# Side-chain swaps in an antibody against an acetyl-coenzyme A synthetase N-terminal domain-containing protein

The surface this antibody covers is mostly helical, with a patch of aromatic and aliphatic side chains bordered by charged ones. It belongs to an acetyl-coenzyme A synthetase N-terminal domain-containing protein, of which the sequence here may be a single domain.

Target: MASAKIEKGSEEWQVFMDYWQFIQKYYSPDNADSWWDEVVKSGESLINKYKGMEIEERARQLVLSHFAWLEITYRKEKSKK

Starting antibody Fv: VH: QVQLVQSGAEVKKPGASVKVSCKASGYGIEFHPMNWMRQAPGQGLEWMGWIQALLSETKYADKFQGRVTFTLDTSISTAYMELSRLRSDDTAVYYCARDAVAFPIVEYWGQGTLVTVSS VL: DVVMTQSPLSLPVTLGQPASISCRSSQSLVDSDGDTWLHWYLQKPGQSPQLLIYKASNRFSGVPDRFSGSGSGTDFTLKISRVEAEDVGVYYCMQTFQEPYTFGQGTKLEIK

The predicted pose of the binder on its target:
Amino acid sequence: MASAKIEKGSEEWQVFMDYWQFIQKYYSPDNADSWWDEVVKSGESLINKYKGMEIEERARQLVLSHFAWLEITYRKEKSKK
Amino acid sequence: QVQLVQSGAEVKKPGASVKVSCKASGYGIEFHPMNWMRQAPGQGLEWMGWIQALLSETKYADKFQGRVTFTLDTSISTAYMELSRLRSDDTAVYYCARDAVAFPIVEYWGQGTLVTVSS
Amino acid sequence: DVVMTQSPLSLPVTLGQPASISCRSSQSLVDSDGDTWLHWYLQKPGQSPQLLIYKASNRFSGVPDRFSGSGSGTDFTLKISRVEAEDVGVYYCMQTFQEPYTFGQGTKLEIK
Repeated sequence: MASAKIEKGSEEWQVFMDYWQFIQKYYSPDNADSWWDEVVKSGESLINKYKGMEIEERARQLVLSHFAWLEITYRKEKSKK
Repeated sequence: QVQLVQSGAEVKKPGASVKVSCKASGYGIEFHPMNWMRQAPGQGLEWMGWIQALLSETKYADKFQGRVTFTLDTSISTAYMELSRLRSDDTAVYYCARDAVAFPIVEYWGQGTLVTVSS
Repeated sequence: DVVMTQSPLSLPVTLGQPASISCRSSQSLVDSDGDTWLHWYLQKPGQSPQLLIYKASNRFSGVPDRFSGSGSGTDFTLKISRVEAEDVGVYYCMQTFQEPYTFGQGTKLEIK
């Protein structure tokens, strides 16, 4: 068992806090082009905040994971209608 | 600010393969599907398919199925289209073009790559 | 496959006058949400295509307001209120309602 504590105020902790705000702000897919553009710009901004740091790739994978979820959810809603 | 820069013109013989590159800048290539189109000299436009990294999905138009392969290298923000078993009627300008997020709206195009297939 | 038919194929226009280009699809391009998946492109001489109008009537970023799109179902129109010299080129309609995505044959706009 290789576990670790993520210390409050660490860079990794900060990425998870930013990610939490990101998924709350962009929780439900929207039909508007501008909403999707905003999600992408916000996600890229989050990733760029950590550019060059060890945790940059984690930030990228978190953002992409939420974006994939939004796309999957949107496709399901479109196919029901 | 969004730019798609393609590799240079190619001259090929029938039966050969060609691989065209498309380097993206000004956006994260992982977020948007990348389309490939072609345009024979003096002719209209033809859609070849798309690829996206986000959900690891690729779609080929039936006409090209079995001869075309799309790949992505996200580490260098570059998309590739490889067309094999070339014929003279494959002579065309090949374009990469980026979709909008979540919607099939082709928004930005590369400058095009002329591929000439002649014996 | 959805067939896209443009008319006219050649459009000579006097500078400063209006122009109108028609596009017809072999089937409806309207989805269940009421969105219309018809787009217009301009290919200027020696350049790649550029998006003008998406979803029948929405002007893409940076496109002058003299360009407008209208229509629904199977009949679509691109209008240029006052043709300028930089508007010369070939105009294409494109549908993305259904794969394979298909284009009209193009309309070559020229200044008389």

All structures and outcomes here are computed by a model, and none is measured at the bench. Residues are numbered sequentially along each chain, without an antibody numbering scheme. Each candidate is built on and compared with the current lead, the best design so far, which at first is the starting antibody.

## Heavy-chain Glu57Asp

Heavy-chain Glu57, in the CDR-H2 loop, forms a salt bridge with target Arg75. Aspartate keeps the negative charge on a side chain one carbon shorter.

The candidate scores below the starting design and is set aside. The model cannot place it on the target with confidence, so its contacts are unknown. One possibility is that the acid needs glutamate's length to reach the arginine.

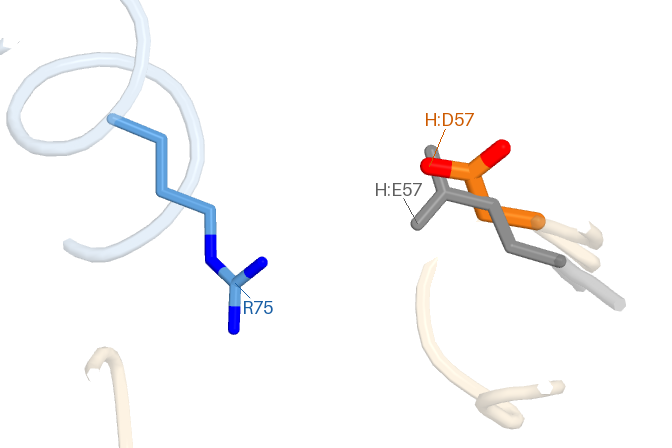
Heavy-chain Glu57Asp beside target Arg75, with the old side chain in gray, the new one in orange and the target in blue. In every panel, a dashed line is a polar contact in that particular model; the text goes by what most predictions agree on, which may be fewer bonds.

## Heavy-chain Val101Phe

In CDR-H3, heavy-chain Val101 rests against target Trp36, Val40 and Phe67. This swap puts an aromatic ring in its place.

The two designs score about level, so valine stays. Phenylalanine meets the same three residues. Elsewhere, heavy-chain Phe31 loses target Val40 and Val63, while light-chain Asp33 picks up target Lys81. The added bulk seems to redistribute contacts without improving the fit.

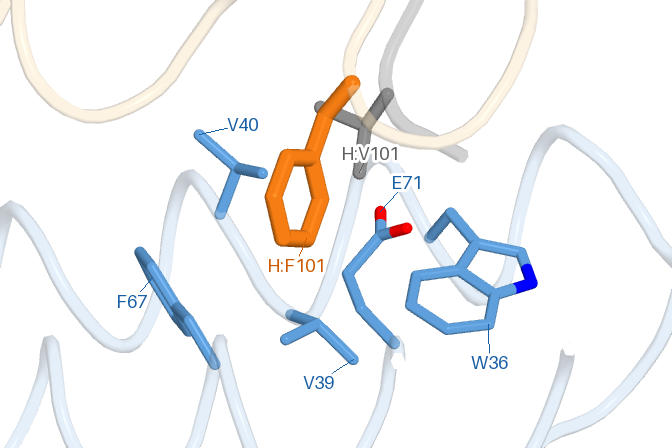
Heavy-chain Val101Phe among target Trp36, Val39, Val40, Phe67 and Glu71.

## Heavy-chain Ala102Trp and Phe103Arg

Both swaps fall in CDR-H3. Heavy-chain Ala102 touches target Trp36 and hydrogen-bonds through its backbone to target Glu71. Heavy-chain Phe103 lies against target Asn31, Asp33, Trp36 and Tyr74.

By the model, this candidate is more likely to bind, and it becomes the current lead. The tryptophan spreads over target Trp36, Val39, Phe67, Leu70 and Glu71, while the arginine forms salt bridges with target Asp33 and Asp37. Heavy-chain Glu30 also gains a salt bridge to target Arg60. A positive charge plausibly suits the two aspartates, but this comparison cannot divide the credit between the swaps.

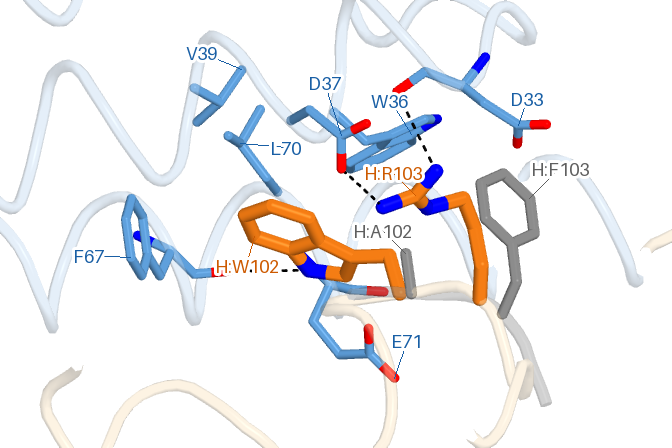
Heavy-chain Ala102Trp and Phe103Arg with target Asp33, Trp36, Asp37, Phe67 and Glu71.

## Heavy-chain Gly28Tyr

Heavy-chain Gly28, in CDR-H1, has no side chain and only grazes target Glu44. Tyrosine adds a ring tipped with a hydroxyl.

The result scores above the current lead and replaces it. Tyrosine lies against target Glu44, Ile47 and Arg60 and hydrogen-bonds to target Asn48. The gain probably comes from covering surface that glycine leaves bare.

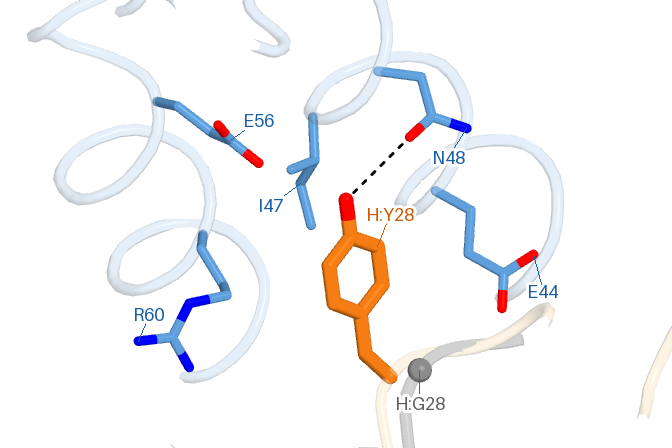
Heavy-chain Gly28Tyr near target Glu44, Ile47, Asn48 and Arg60.

## Heavy-chain Tyr28Leu and Arg103Gln

Leucine replaces the tyrosine that contacts target Glu44, Ile47, Asn48 and Arg60. Neutral glutamine replaces heavy-chain Arg103, which in the current lead pairs with target Asp33.

The model rates this candidate less likely to bind, and neither swap is kept. The antibody shifts on the target, leucine reaches only target Glu44, and glutamine finds no stable partner. Reduced coverage, the missing charge or both could be responsible.

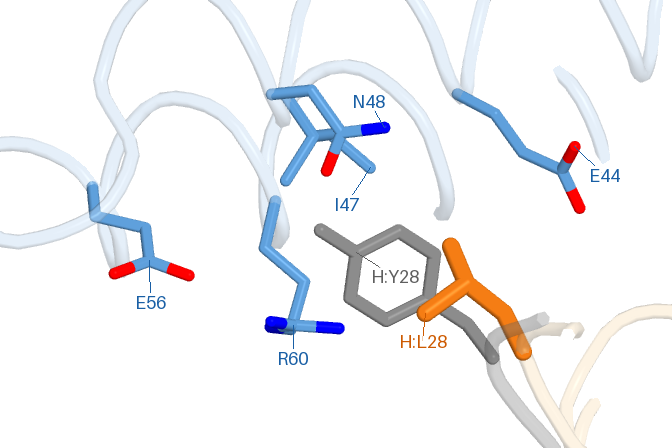
Heavy-chain Tyr28Leu near target Glu44, Ile47, Asn48 and Arg60.

## Heavy-chain Arg103Ile and light-chain Tyr54Asn

Here the arginine paired with target Asp33 becomes a nonpolar isoleucine. Light-chain Tyr54, a CDR-L2 residue that brushes the same aspartate, becomes asparagine.

This pair scores far below the current lead and is dropped. No reliable arrangement of the complex emerges, so contacts cannot explain the result. Both candidates that remove the arginine fall behind, which suggests that its charge matters, though each carries a second swap.

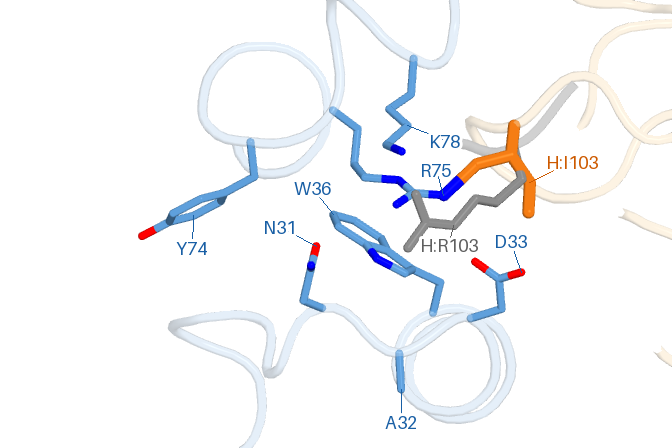
Heavy-chain Arg103Ile with target Asn31, Asp33, Trp36 and Tyr74.

## Heavy-chain Leu54His and Glu57Met

In CDR-H2, heavy-chain Leu54 sits against target Phe67 and Ala68, and heavy-chain Glu57 pairs with target Arg75. The swaps make the first more polar and the second uncharged.

Binding is less likely, by the model, so the current lead stands. Histidine keeps only target Phe67, and methionine makes no lasting contact. Each swap plausibly mismatches its surroundings, but their effects cannot be separated.

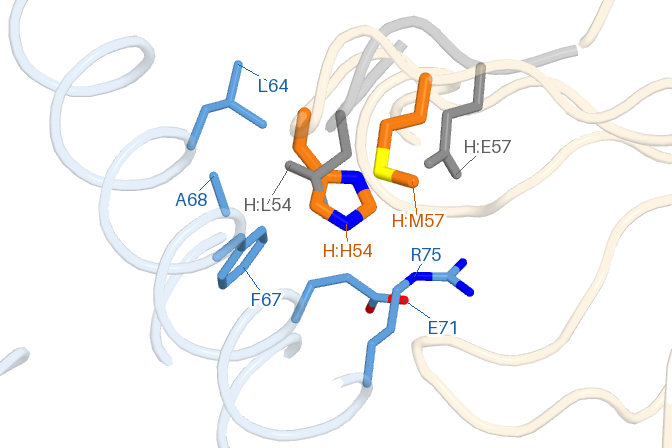
Heavy-chain Leu54His and Glu57Met facing target Leu64, Phe67, Ala68, Glu71 and Arg75.

## Heavy-chain Leu55Asn

Heavy-chain Leu55, also in CDR-H2, nestles against target Ala68, Glu71 and Ile72. Asparagine has a similar outline but is polar.

The candidate scores below the current lead, and leucine stays. Asparagine hydrogen-bonds to target Glu71 and still touches Ile72, but loses Ala68. Heavy-chain Glu57 and Glu107 end up near like charges, target Glu71 and Asp37 respectively, and the light chain loses salt bridges to target Lys78 and Lys81. The new hydrogen bond apparently cannot repay the lost packing and poorer charge pairing.

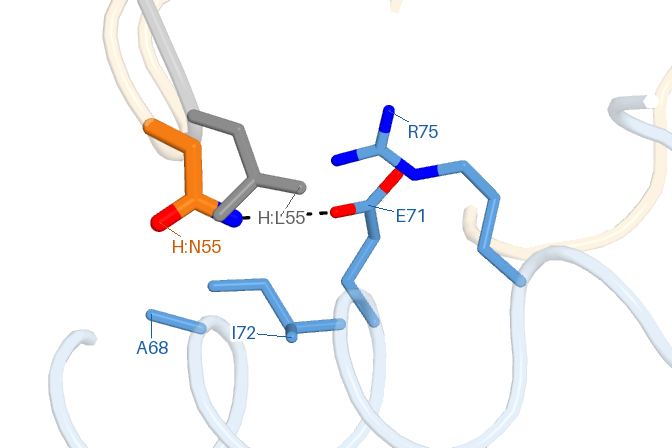
Heavy-chain Leu55Asn beside target Ala68, Glu71, Ile72 and Arg75.

## Heavy-chain Trp102Ala

Heavy-chain Trp102 contacts target Trp36, Val39, Phe67, Leu70 and Glu71, with a hydrogen bond to the last. This swap restores the starting alanine.

The candidate scores far above the current lead and takes over, carrying heavy-chain Tyr28 and Arg103 forward. Alanine fits against target Trp36, Glu71 and Tyr74, and neighboring heavy-chain Val101 regains target Trp36. Despite its many contacts, tryptophan may have crowded the loop. Its earlier success alongside heavy-chain Phe103Arg therefore probably came from the arginine: a favorable pair can conceal an unfavorable member.

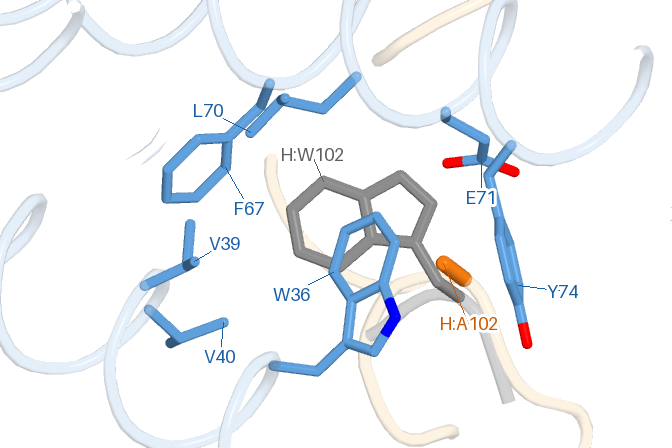
Heavy-chain Trp102Ala among target Trp36, Val39, Phe67, Leu70, Glu71 and Tyr74.

## Heavy-chain Leu55Ile and light-chain Ser32Met

Heavy-chain Leu55, against target Ala68, Glu71 and Ile72, changes to its isomer. Methionine replaces light-chain Ser32 in CDR-L1, which touches target Lys81 and hydrogen-bonds to its backbone.

The model finds this combination far less likely to bind, and it is discarded. Isoleucine only skims target Glu71 and Arg75, while methionine touches target Lys81 without the hydrogen bond. Heavy-chain Gln52 gains a hydrogen bond to target Glu71. Isoleucine's branch near the backbone may spoil the fit, though the light-chain swap could also be at fault.

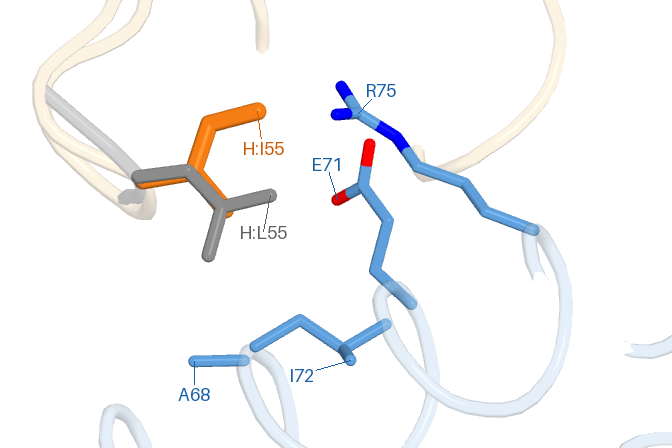
Heavy-chain Leu55Ile beside target Ala68, Glu71, Ile72 and Arg75.

## Heavy-chain Leu54Ile and light-chain Asp31Ile

Heavy-chain Leu54 now covers target Leu64, Phe67, Ala68 and Glu71. Light-chain Asp31, in CDR-L1, forms a salt bridge with target Lys78. Both become isoleucine.

Together they score below the current lead and are left behind. Heavy-chain Ile54 retains leucine's partners, whereas light-chain Ile31 touches the lysine but cannot pair with its charge. Other losses include a salt bridge from light-chain Asp33 to target Lys81. Poorer charge pairing is a likely cause, although neither swap is tested alone.

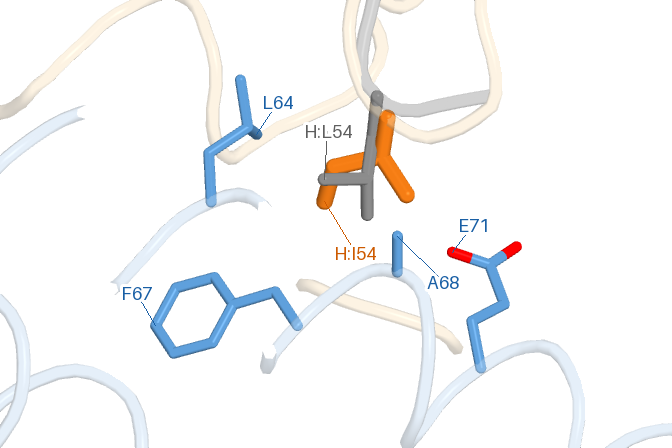
Heavy-chain Leu54Ile against target Leu64, Phe67, Ala68 and Glu71.

## Heavy-chain Phe31Val

Heavy-chain Phe31, in CDR-H1, spans target Glu44, Ile47, Val63, Leu64 and Phe67. Valine is also hydrophobic but much smaller.

The candidate is about as likely to bind, by the model, and the current lead is retained. Valine reaches only target Phe67, and heavy-chain Gln52 gains a hydrogen bond to target Glu71. The contacts do not clearly explain why losing so much packing costs so little.

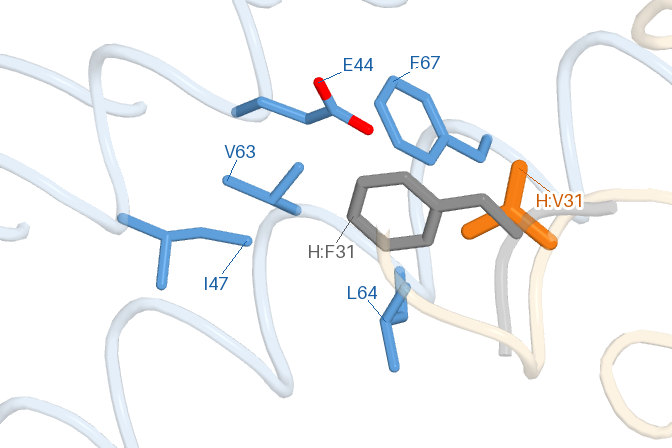
Heavy-chain Phe31Val with target Glu44, Ile47, Val63, Leu64 and Phe67.

## Heavy-chain Phe31Trp and light-chain Ser32Gln

The same phenylalanine, with the same partners, now grows to tryptophan. Light-chain Ser32, hydrogen-bonded to the backbone of target Lys81, becomes glutamine.

This candidate scores above the current lead, and both swaps are carried forward. Tryptophan covers target Val40, Gly43, Glu44, Ile47, Val63 and Phe67, while glutamine makes only glancing contact with target Lys78 and Ser79. Heavy-chain Val101 gains target Phe67, though heavy-chain Tyr28 and Arg103 each lose a hydrogen bond. The broader ring may fill the space over the target's glycine, but a contribution from glutamine cannot be excluded.

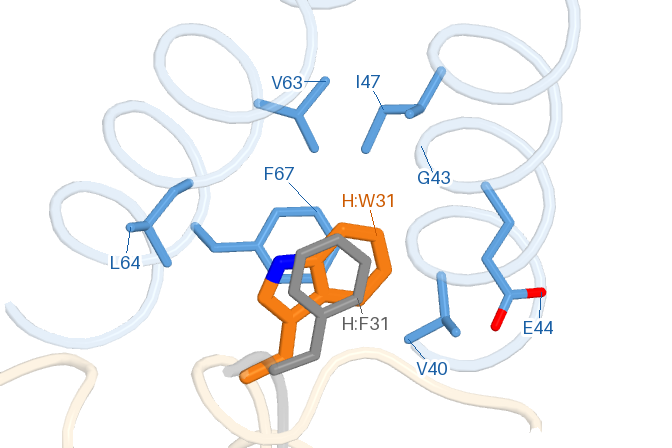
Heavy-chain Phe31Trp among target Val40, Gly43, Glu44, Ile47, Val63 and Phe67.

## Heavy-chain Glu30Asn

Heavy-chain Glu30, in CDR-H1, forms a salt bridge with target Arg60. Asparagine is shorter and neutral.

The swap leaves the antibody less likely to bind, by the model, so glutamate remains. Asparagine scarcely reaches target Arg60 and Leu64. Heavy-chain Trp31 moves off target Val40 and Gly43, and both it and heavy-chain Tyr28 gain hydrogen bonds. These apparently do not make up for the lost salt bridge and altered packing.

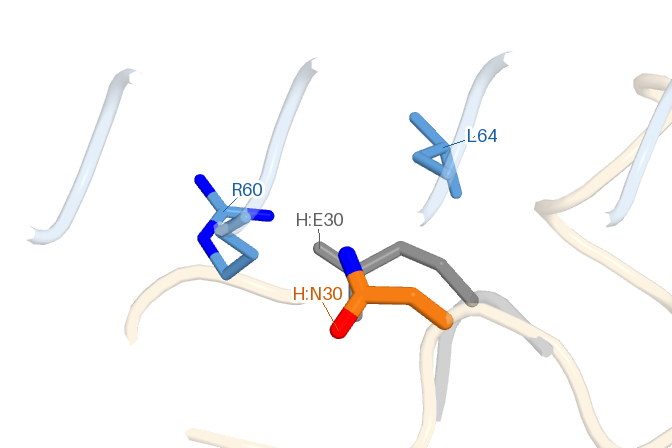
Heavy-chain Glu30Asn beside target Arg60 and Leu64.

## Heavy-chain Tyr28Phe and light-chain Lys55Asn

Heavy-chain Tyr28, resting on target Glu44, Ile47 and Arg60, gives up its hydroxyl. Light-chain Lys55 in CDR-L2, paired with target Asp33, gives up its charge.

The candidate scores far below the current lead and is not kept. Phenylalanine holds target Glu44 and Ile47 but loses Arg60. Asparagine hardly meets target Asp33, which instead hydrogen-bonds to light-chain Tyr54, and light-chain Asp35 loses its hydrogen bond to target Asn31. The broken salt bridge is a plausible cause, but the hydroxyl may matter too.

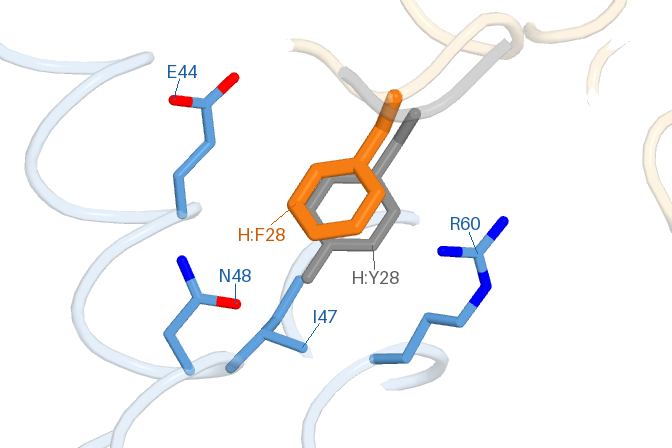
Heavy-chain Tyr28Phe near target Glu44, Ile47, Asn48 and Arg60.

## The resulting design

The best design in the series carries heavy-chain Gly28Tyr, Phe31Trp and Phe103Arg with light-chain Ser32Gln. It scores far above the starting antibody, and its interface is predicted with confidence.

Final Fv: VH: QVQLVQSGAEVKKPGASVKVSCKASGYYIEWHPMNWMRQAPGQGLEWMGWIQALLSETKYADKFQGRVTFTLDTSISTAYMELSRLRSDDTAVYYCARDAVARPIVEYWGQGTLVTVSS VL: DVVMTQSPLSLPVTLGQPASISCRSSQSLVDQDGDTWLHWYLQKPGQSPQLLIYKASNRFSGVPDRFSGSGSGTDFTLKISRVEAEDVGVYYCMQTFQEPYTFGQGTKLEIK

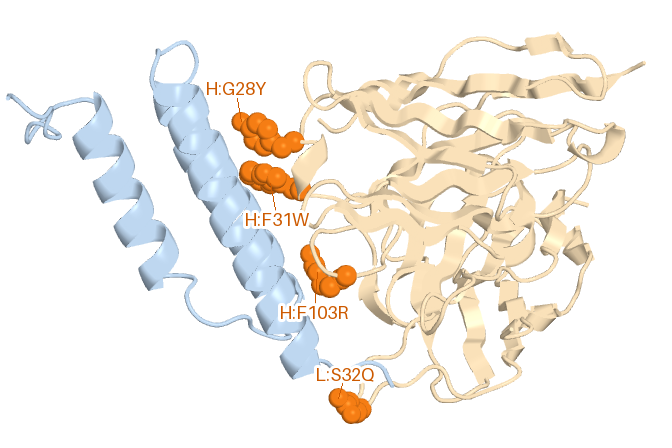
The whole final complex, with the target in pale blue, the antibody in pale orange and side chains that differ from the start as orange spheres.

## What this target wants from a binder

The predictions favor a heavy chain that covers the nonpolar patch with well-fitted side chains. Heavy-chain Tyr28 and Trp31 lay rings around target Ile47, although valine does about as well as phenylalanine at heavy-chain position 31. Heavy-chain Leu54 and Leu55 cover the helix face from target Leu64 to Ile72. Beside target Trp36, small residues suffice: heavy-chain Val101 gains nothing from a ring, and heavy-chain Ala102 is strongly preferred to tryptophan.

Around that patch, the predictions favor complementary charges. Single swaps support long acidic side chains at heavy-chain Glu30 and Glu57, opposite target Arg60 and Arg75. Paired swaps suggest, less directly, keeping heavy-chain Arg103 and light-chain Lys55 near target Asp33, and light-chain Asp31 near target Lys78.

By the model, the things to avoid are shortening or neutralizing those charged side chains, putting a polar residue at heavy-chain position 55, and adding bulk at heavy-chain position 102, even when it brings more contacts.